# Nanobody designs against the Naegleria cyclin-dependent kinase regulatory subunit

A histidine on a helix was the landmark of this site on the cyclin-dependent kinases regulatory subunit from Naegleria. Around it lay hydrophobic side chains, a second helix bearing glutamates, and the target's N-terminus. All structures and binding effects described here were computed, and none were measured.

Target sequence: MSEDISKEFNYSDKYYDDQNEYRHVTLPREFGNRVFKHFDGKLLAEEEWRGIGIEMSRGWVHYGYSPSEHHILLFYRKFSGNGVTPRVKQEQQYQKIIEERETL

Starting nanobody sequence: QVQLVESGGGLVQAGGSLRLSCAVSGRTSSALITGWFRQAPGKEREFVATINWIEGDTLYADSVKGRFTISRDTAKNMVFLQMNSLKIEDTALYYCAVNGNLRVSNLRDPSSYNYWGQGTQVTVSS

Predicted complex (target, then binder):
Amino acid sequence: MSEDISKEFNYSDKYYDDQNEYRHVTLPREFGNRVFKHFDGKLLAEEEWRGIGIEMSRGWVHYGYSPSEHHILLFYRKFSGNGVTPRVKQEQQYQKIIEERETL
Amino acid sequence: QVQLVESGGGLVQAGGSLRLSCAVSGRTSSALITGWFRQAPGKEREFVATINWIEGDTLYADSVKGRFTISRDTAKNMVFLQMNSLKIEDTALYYCAVNGNLRVSNLRDPSSYNYWGQGTQVTVSS
């Protein structure tokens, strides 16, 4: 019990849709499968995923496990940046390029 | 939100054995660590053993190593303490307790545990 398994957790970079930011946390496979079994495949409340050693800023919500890879926990949070998400900005830039070509 | 009920205490002769049980009910997902503690009259609560529900690791007080074994039944949400080679000094009220955080820095400290049972008496006679 003295080894800190949380040092082996892998935290993904963030990714985005129109309104939310996302990330996933990869636990060591055997530990993660035991977590999945302990919670009976249910979603973890914040105090619960903090209890198994996951450390993230406030606002993250566990919404699923990766299919077939239950040691990978999926999180989302409302995008906190100003304006729109990076994905929306990229889509807007692409649309401006397309519109410029069509007007010419 | 977690309830703990100990059982299996009683009167036993020195050298004998007892098996204590701790039934965990309610929000059982909050029980990531379960420990056994004991308190003799006029003394402070002392650590006996602890078990990690996720990894299965155990920790024992030096005074009980080799004589006591902590185990769990995850399907029944129960933790057990098998006590062999009992001594008069093992006489105490035995409590189970749980913690919902695997990263507790001192598992031997009663203050690290959030929920407690009411205890079961173990009396060892000569």

Numbering runs sequentially along each chain, without an antibody scheme. Each design was made from the incumbent, the best sequence up to that point.

Initially, Leu32 in the nanobody's CDR1 rested against target His38, Phe39 and Gly51. Ile54 in CDR2 covered target Phe31, Val35 and His38. Leu102 in CDR3 met target Phe31 and Ile52 and made a backbone hydrogen bond with Gly51.

## S29N + V104P

This pair came out behind in the prediction. In CDR1, Ser29 had leaned on target Phe39 and hydrogen-bonded to Glu48, while Val104 in CDR3 had no consistent partner. The variant could not be placed reliably, leaving the cause unclear.

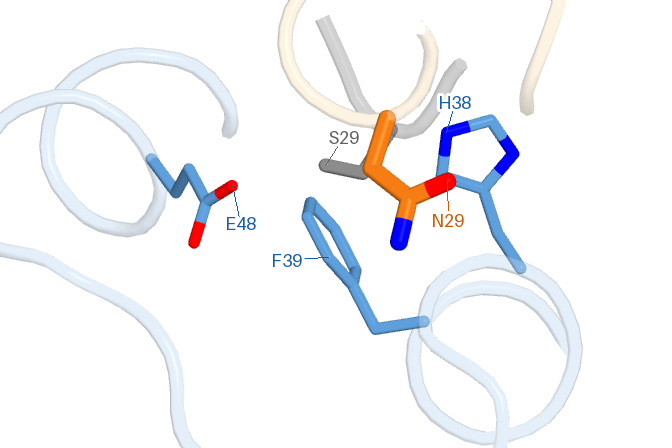
S29N near target His38, Phe39 and Glu48, with the old side chain in gray, the new in orange and target residues in blue. These views use one predicted model apiece and draw its polar contacts as dashes; some don't hold up in repeat predictions, and the text doesn't count them.

## G100P

The modelled interaction got weaker with G100P. Gly100 in CDR3 had only grazed target Gly51, yet the proline variant had no dependable binding position. Proline restricts the backbone, so it may have distorted the loop leading to the nanobody's Leu102.

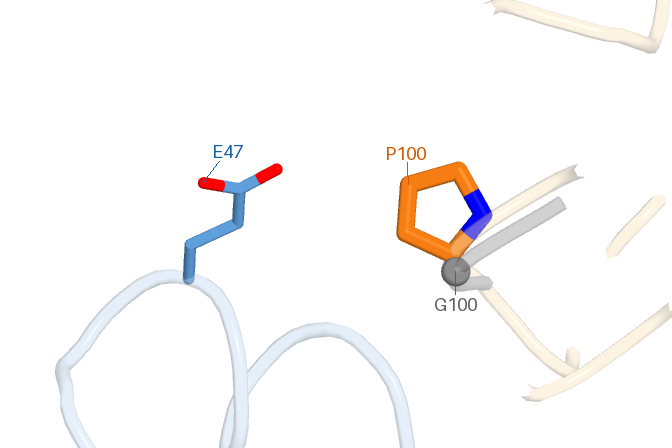
G100P beside target Glu47.

## R27Y + A31G + L32I

Together these CDR1 changes came out behind in the prediction, with no clear placement. Tyrosine could not reproduce Arg27's salt bridges to target Glu47 and Glu48. Glycine removed a methyl group near target His38, and isoleucine reshaped Leu32's hydrophobic contact. Any of these could have contributed.

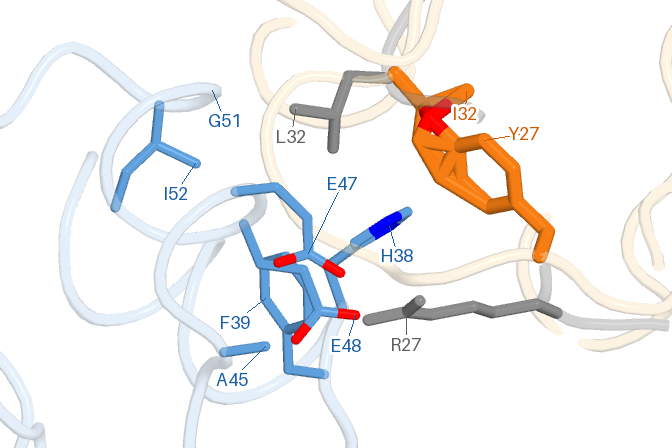
L32I and R27Y near target His38, Phe39, Glu47 and Glu48, with the variant laid onto the earlier pose.

## R103I + L107A

Changing these CDR3 residues weakened the modelled interaction. Arg103 had formed a salt bridge with target Glu55, and Leu107 had lain against target Met1. The variant's position was uncertain, plausibly because it lacked both the charge and the larger hydrophobic side chain.

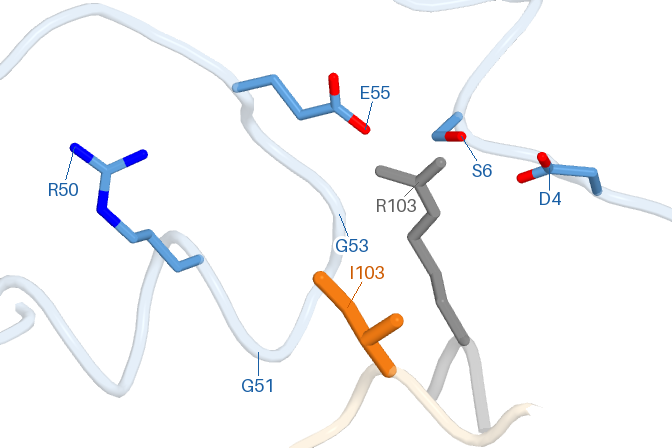
R103I near target Asp4, Gly53 and Glu55, with the variant laid onto the earlier pose.

## R27K + L107N

This design also fell behind in the prediction and lacked a reliable pose. Lysine kept the charge that had faced target Glu47 and Glu48, though it offers fewer hydrogen bonds than arginine. Polar asparagine seemed a poorer partner than leucine for target Met1.

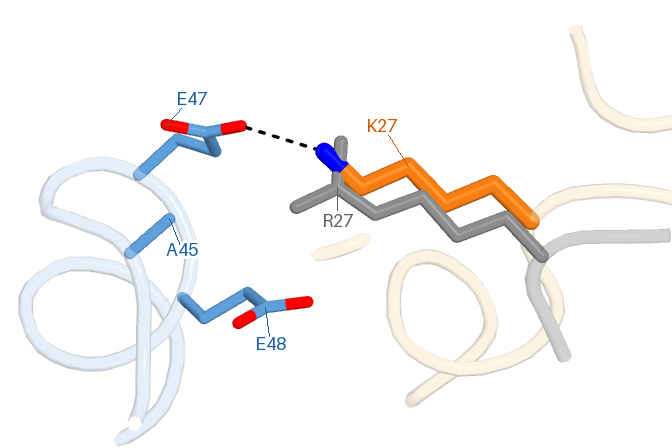
R27K near target Ala45, Glu47 and Glu48.

## S29G + W53T

The prediction stayed about level, and the incumbent was kept. Gly29 gave up serine's contacts with target Phe39 and Glu48, and Thr53 in CDR2 lost tryptophan's contact with target His38. The nanobody shifted, and its Arg27 let go of target Glu47. The contacts did not explain why these losses cost so little.

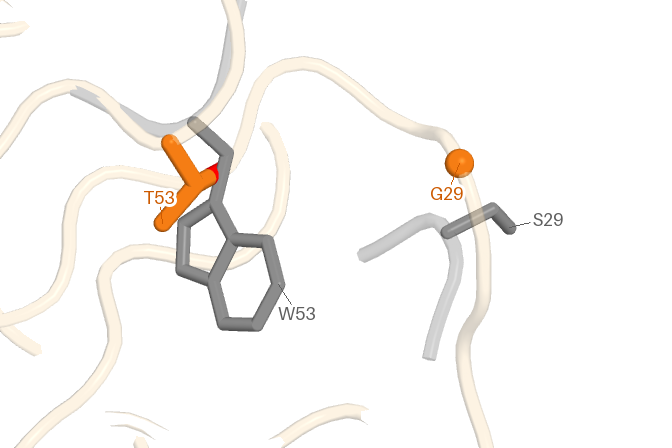
S29G and W53T, with the old binder laid onto the new pose.

## E55D + D57E + G100L

These changes left the modelled interaction essentially unchanged and were not kept. In CDR2, the shorter Asp55 lay against target Arg34 instead of Phe31, and Glu57 lost target Met1. Leu100 only brushed the target.

Elsewhere, the nanobody's Ser30 gained a hydrogen bond to target Glu48, and its Leu32 traded target His38 for Ile52. Its Arg27 and Leu107 lost target Glu47 and Met1, respectively. Gains and losses may have cancelled.

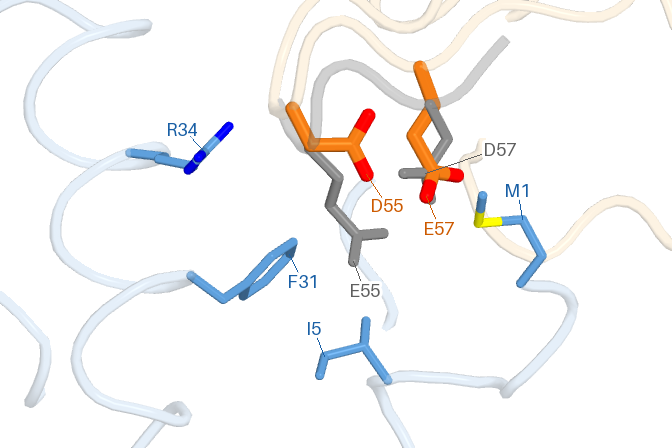
E55D and D57E near target Met1, Ile5, Phe31 and Arg34.

## S29N + A31V + N101S

The modelled interaction became much stronger, and this design took over as incumbent. Asn29 kept the contact with target Phe39, and both it and Val31 hydrogen-bonded through their backbones to target His38. The nanobody's Ser30 took over the bond to target Glu48, and its Leu32 reached target Ile52. In CDR3, Ser101 touched target Gly51 more lightly than asparagine had.

A better-seated CDR1 was the likely explanation, though no single change could be credited. S29N had earlier lost alongside V104P, so its companions evidently mattered.

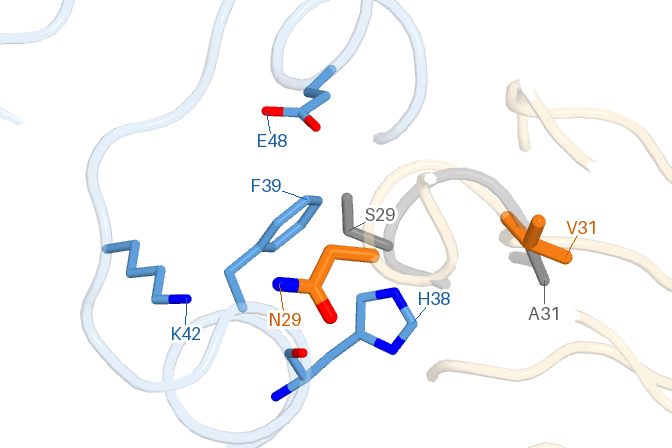
S29N and A31V near target His38, Phe39, Lys42 and Glu48.

## T50V + G100Q

The pair came out behind the new incumbent in the prediction. Val50 in CDR2 picked up a contact with target Met1, while Gln100, like glycine, only skimmed target Glu47 and Gly51. The nanobody's Ser30 lost its hydrogen bond to target Glu48, which may have outweighed the gain.

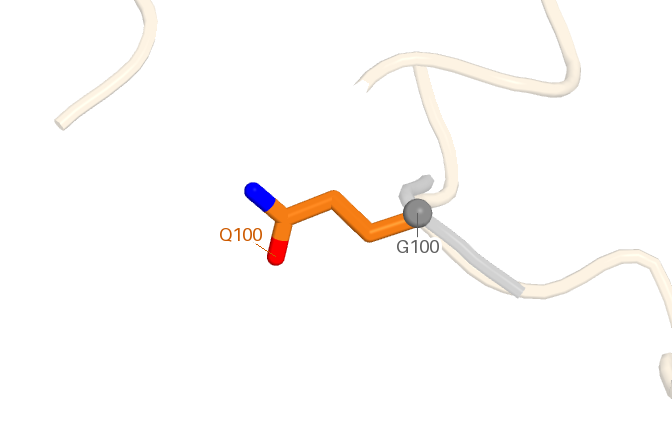
G100Q, with no target residue close enough to draw.

## V31Q + L32S

Making these CDR1 residues polar weakened the modelled interaction. The nanobody adopted a different pose, without Val31's backbone bond to target His38 or Leu32's contacts with His38, Gly51 and Ile52. Serine was probably too small and polar to fill leucine's place.

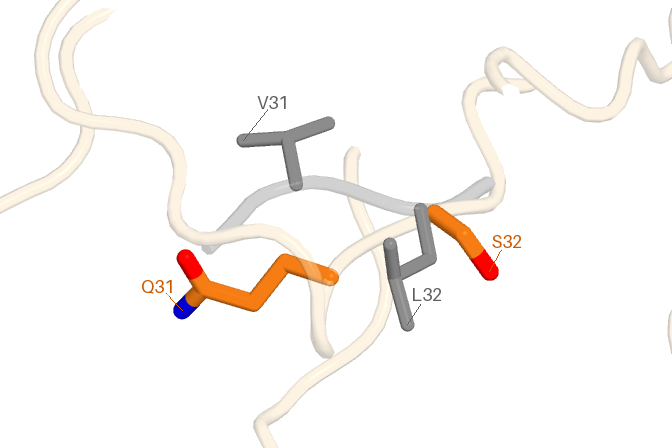
L32S and V31Q, with the old binder laid onto the new pose.

## N99G

N99G came out ahead in the prediction and was carried forward. Neither residue at this CDR3 position held a lasting target contact, and the nanobody's Leu102 actually lost target Ile52. The contacts therefore did not explain the gain, although glycine may have eased the loop's conformation.

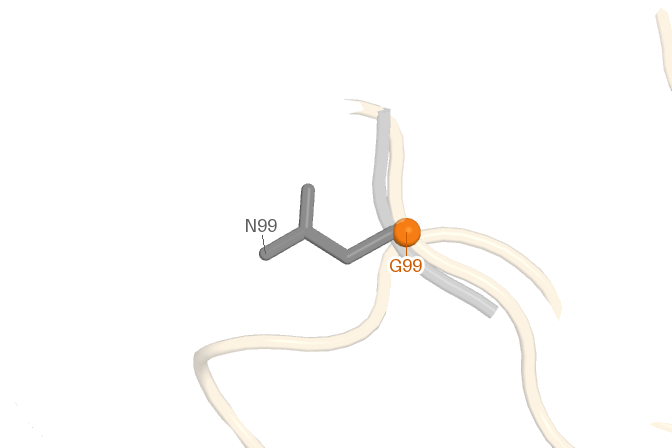
N99G, with no target residue close enough to draw.

## I54L + L102V + R103E

With these changes the modelled interaction got much weaker, and no reliable pose emerged. Ile54 and Leu102 had shared target Phe31, and their replacements altered branching or reach. Arg103 by then formed salt bridges with target Asp4 and Glu55 and a hydrogen bond with Ser6. Glutamate there would likely be repelled, but its effect was not isolated.

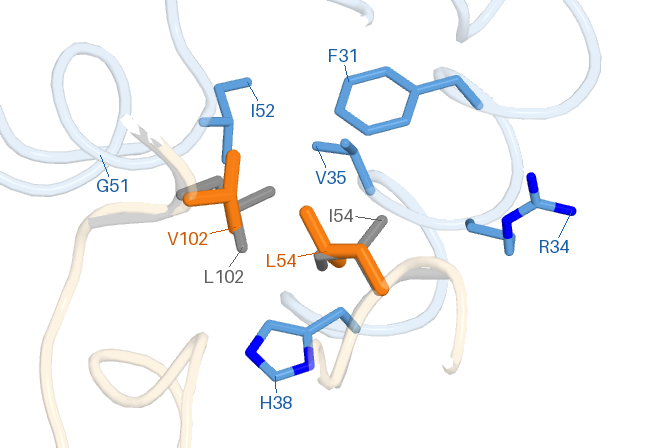
I54L and L102V near target Phe31, Val35, His38 and Ile52.

## E55K + S101T

The prediction put this design behind the incumbent. Lys55 kept glutamate's contact with target Phe31 and added a backbone hydrogen bond to Arg34. Thr101 grazed target Arg50 and Gly51, and the nanobody's Asn52 gained target Met1. These additions did not explain the loss; a positive lysine near target Arg34 was one possible cause.

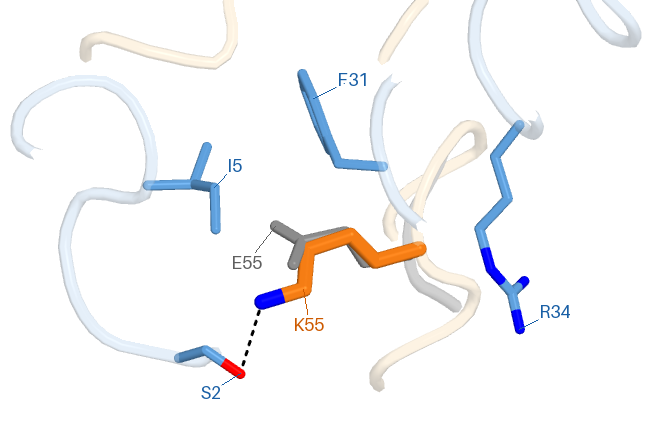
E55K near target Ser2, Ile5, Phe31 and Arg34.

## L59V + V104P

The modelled interaction grew stronger, making this design the incumbent. Val59 in CDR2 lightly touched target Met1, and Pro104, like valine, had no steady partner. However, the nanobody's Leu102 regained target Ile52, and its Arg103 hydrogen-bonded to the backbone of target Glu3. Proline may have steadied CDR3 in this background, although it had been part of a losing pair on the starting sequence.

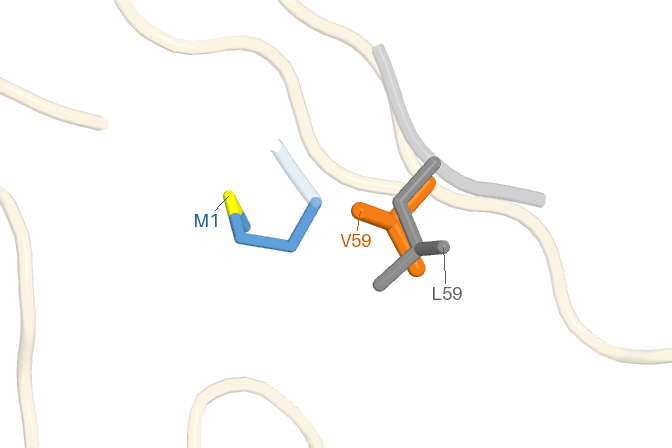
L59V beside target Met1.

## L32Q

This single change came out far behind in the prediction. Gln32 hydrogen-bonded to the backbone of target Glu48 and Ile52 and still lay on Gly51, but lost leucine's packing against His38 and Ile52. The nanobody's Ile54 also gained contact with target Arg34. The new bonds apparently could not repay the cost of putting a polar amide in a hydrophobic spot.

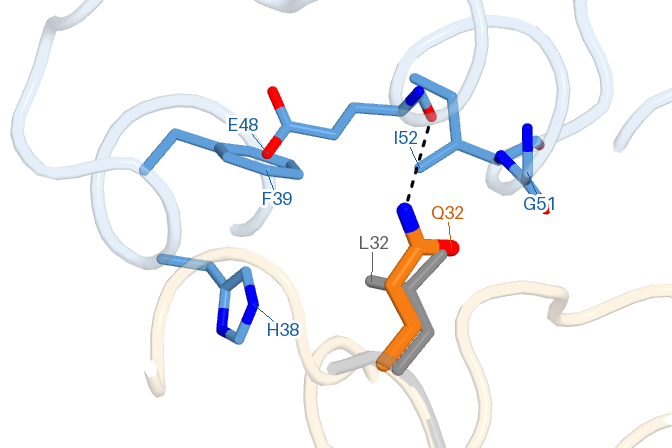
L32Q among target His38, Phe39, Glu48, Gly51 and Ile52.

## L32I + G100L + S101I

These hydrophobic replacements made the modelled interaction much weaker. Ile32 only skimmed target His38, Phe39 and Ile52, where leucine had fitted closely against His38, Gly51 and Ile52. Leu100 and Ile101 added bulk without firmer contact, although the nanobody's Ser30 settled against target Glu48. Shape at position 32 may have mattered as much as hydrophobicity.

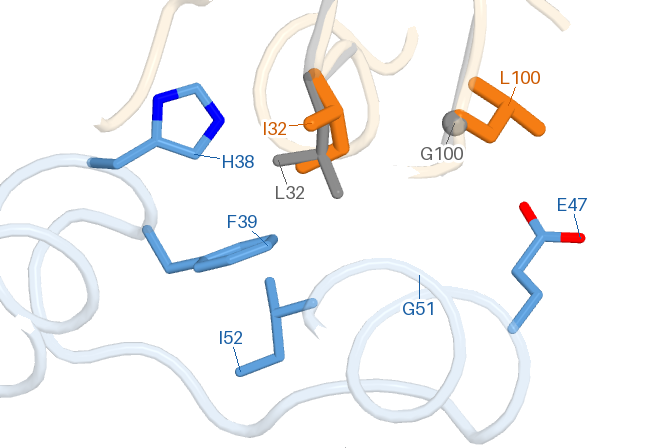
L32I and G100L near target His38, Phe39, Glu47, Gly51 and Ile52.

## I54D + E55D

The two aspartates left the design far behind in the prediction, without a dependable pose. Ile54 had covered target Phe31, Val35 and His38, and the nanobody's Glu55 had also rested on Phe31. Since E55D had been tolerated in an earlier combination, putting a charge at position 54 was the likelier cause.

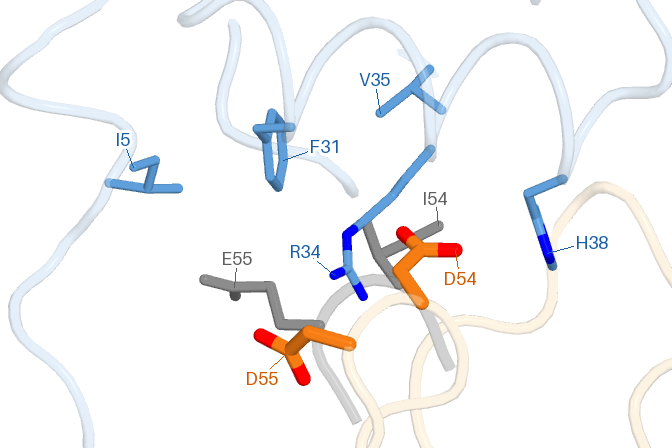
I54D and E55D near target Phe31, Arg34, Val35 and His38, with the variant laid onto the earlier pose.

## The final design

The best design carried S29N + A31V + L59V + N99G + N101S + V104P. It came out far ahead of the start in the prediction, with a confidently modelled interface.

Final nanobody sequence: QVQLVESGGGLVQAGGSLRLSCAVSGRTNSVLITGWFRQAPGKEREFVATINWIEGDTVYADSVKGRFTISRDTAKNMVFLQMNSLKIEDTALYYCAVGGSLRPSNLRDPSSYNYWGQGTQVTVSS

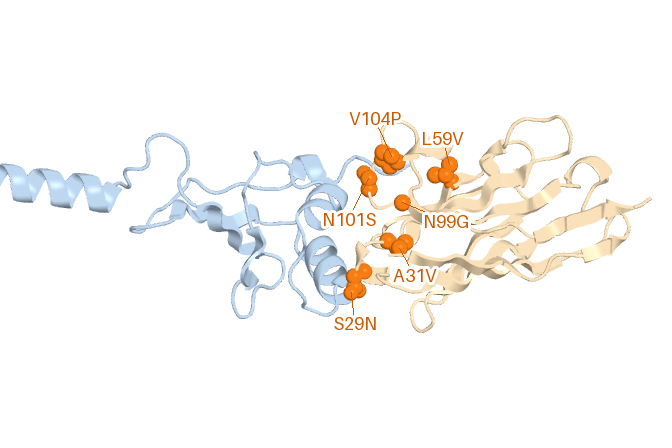
The final complex, with the target in pale blue, the binder in pale orange and side chains that differ from the start as orange spheres.

## What this target wants

The predictions favored a hydrophobic centre made of the binder's Leu32, Ile54 and Leu102, covering target Phe31, Val35, His38, Gly51 and Ile52. Evidence was clearest for leucine at 32, the only one of these positions changed alone.

Around that centre, they favored a CDR1 with Asn29 and Val31, whose backbones bonded to target His38, and with Ser30 and Arg27 engaging target Glu48. In CDR3, they favored a positive Arg103 facing target Asp4, small residues at 99 to 101, and Pro104 in the final background.

The changes to avoid, by these predictions, were polar residues at binder position 32, proline at 100 and, on evidence from combined changes, isoleucine at 32 or acidic residues at 54 and 103. Extra contacts alone did not ensure a stronger modelled interaction.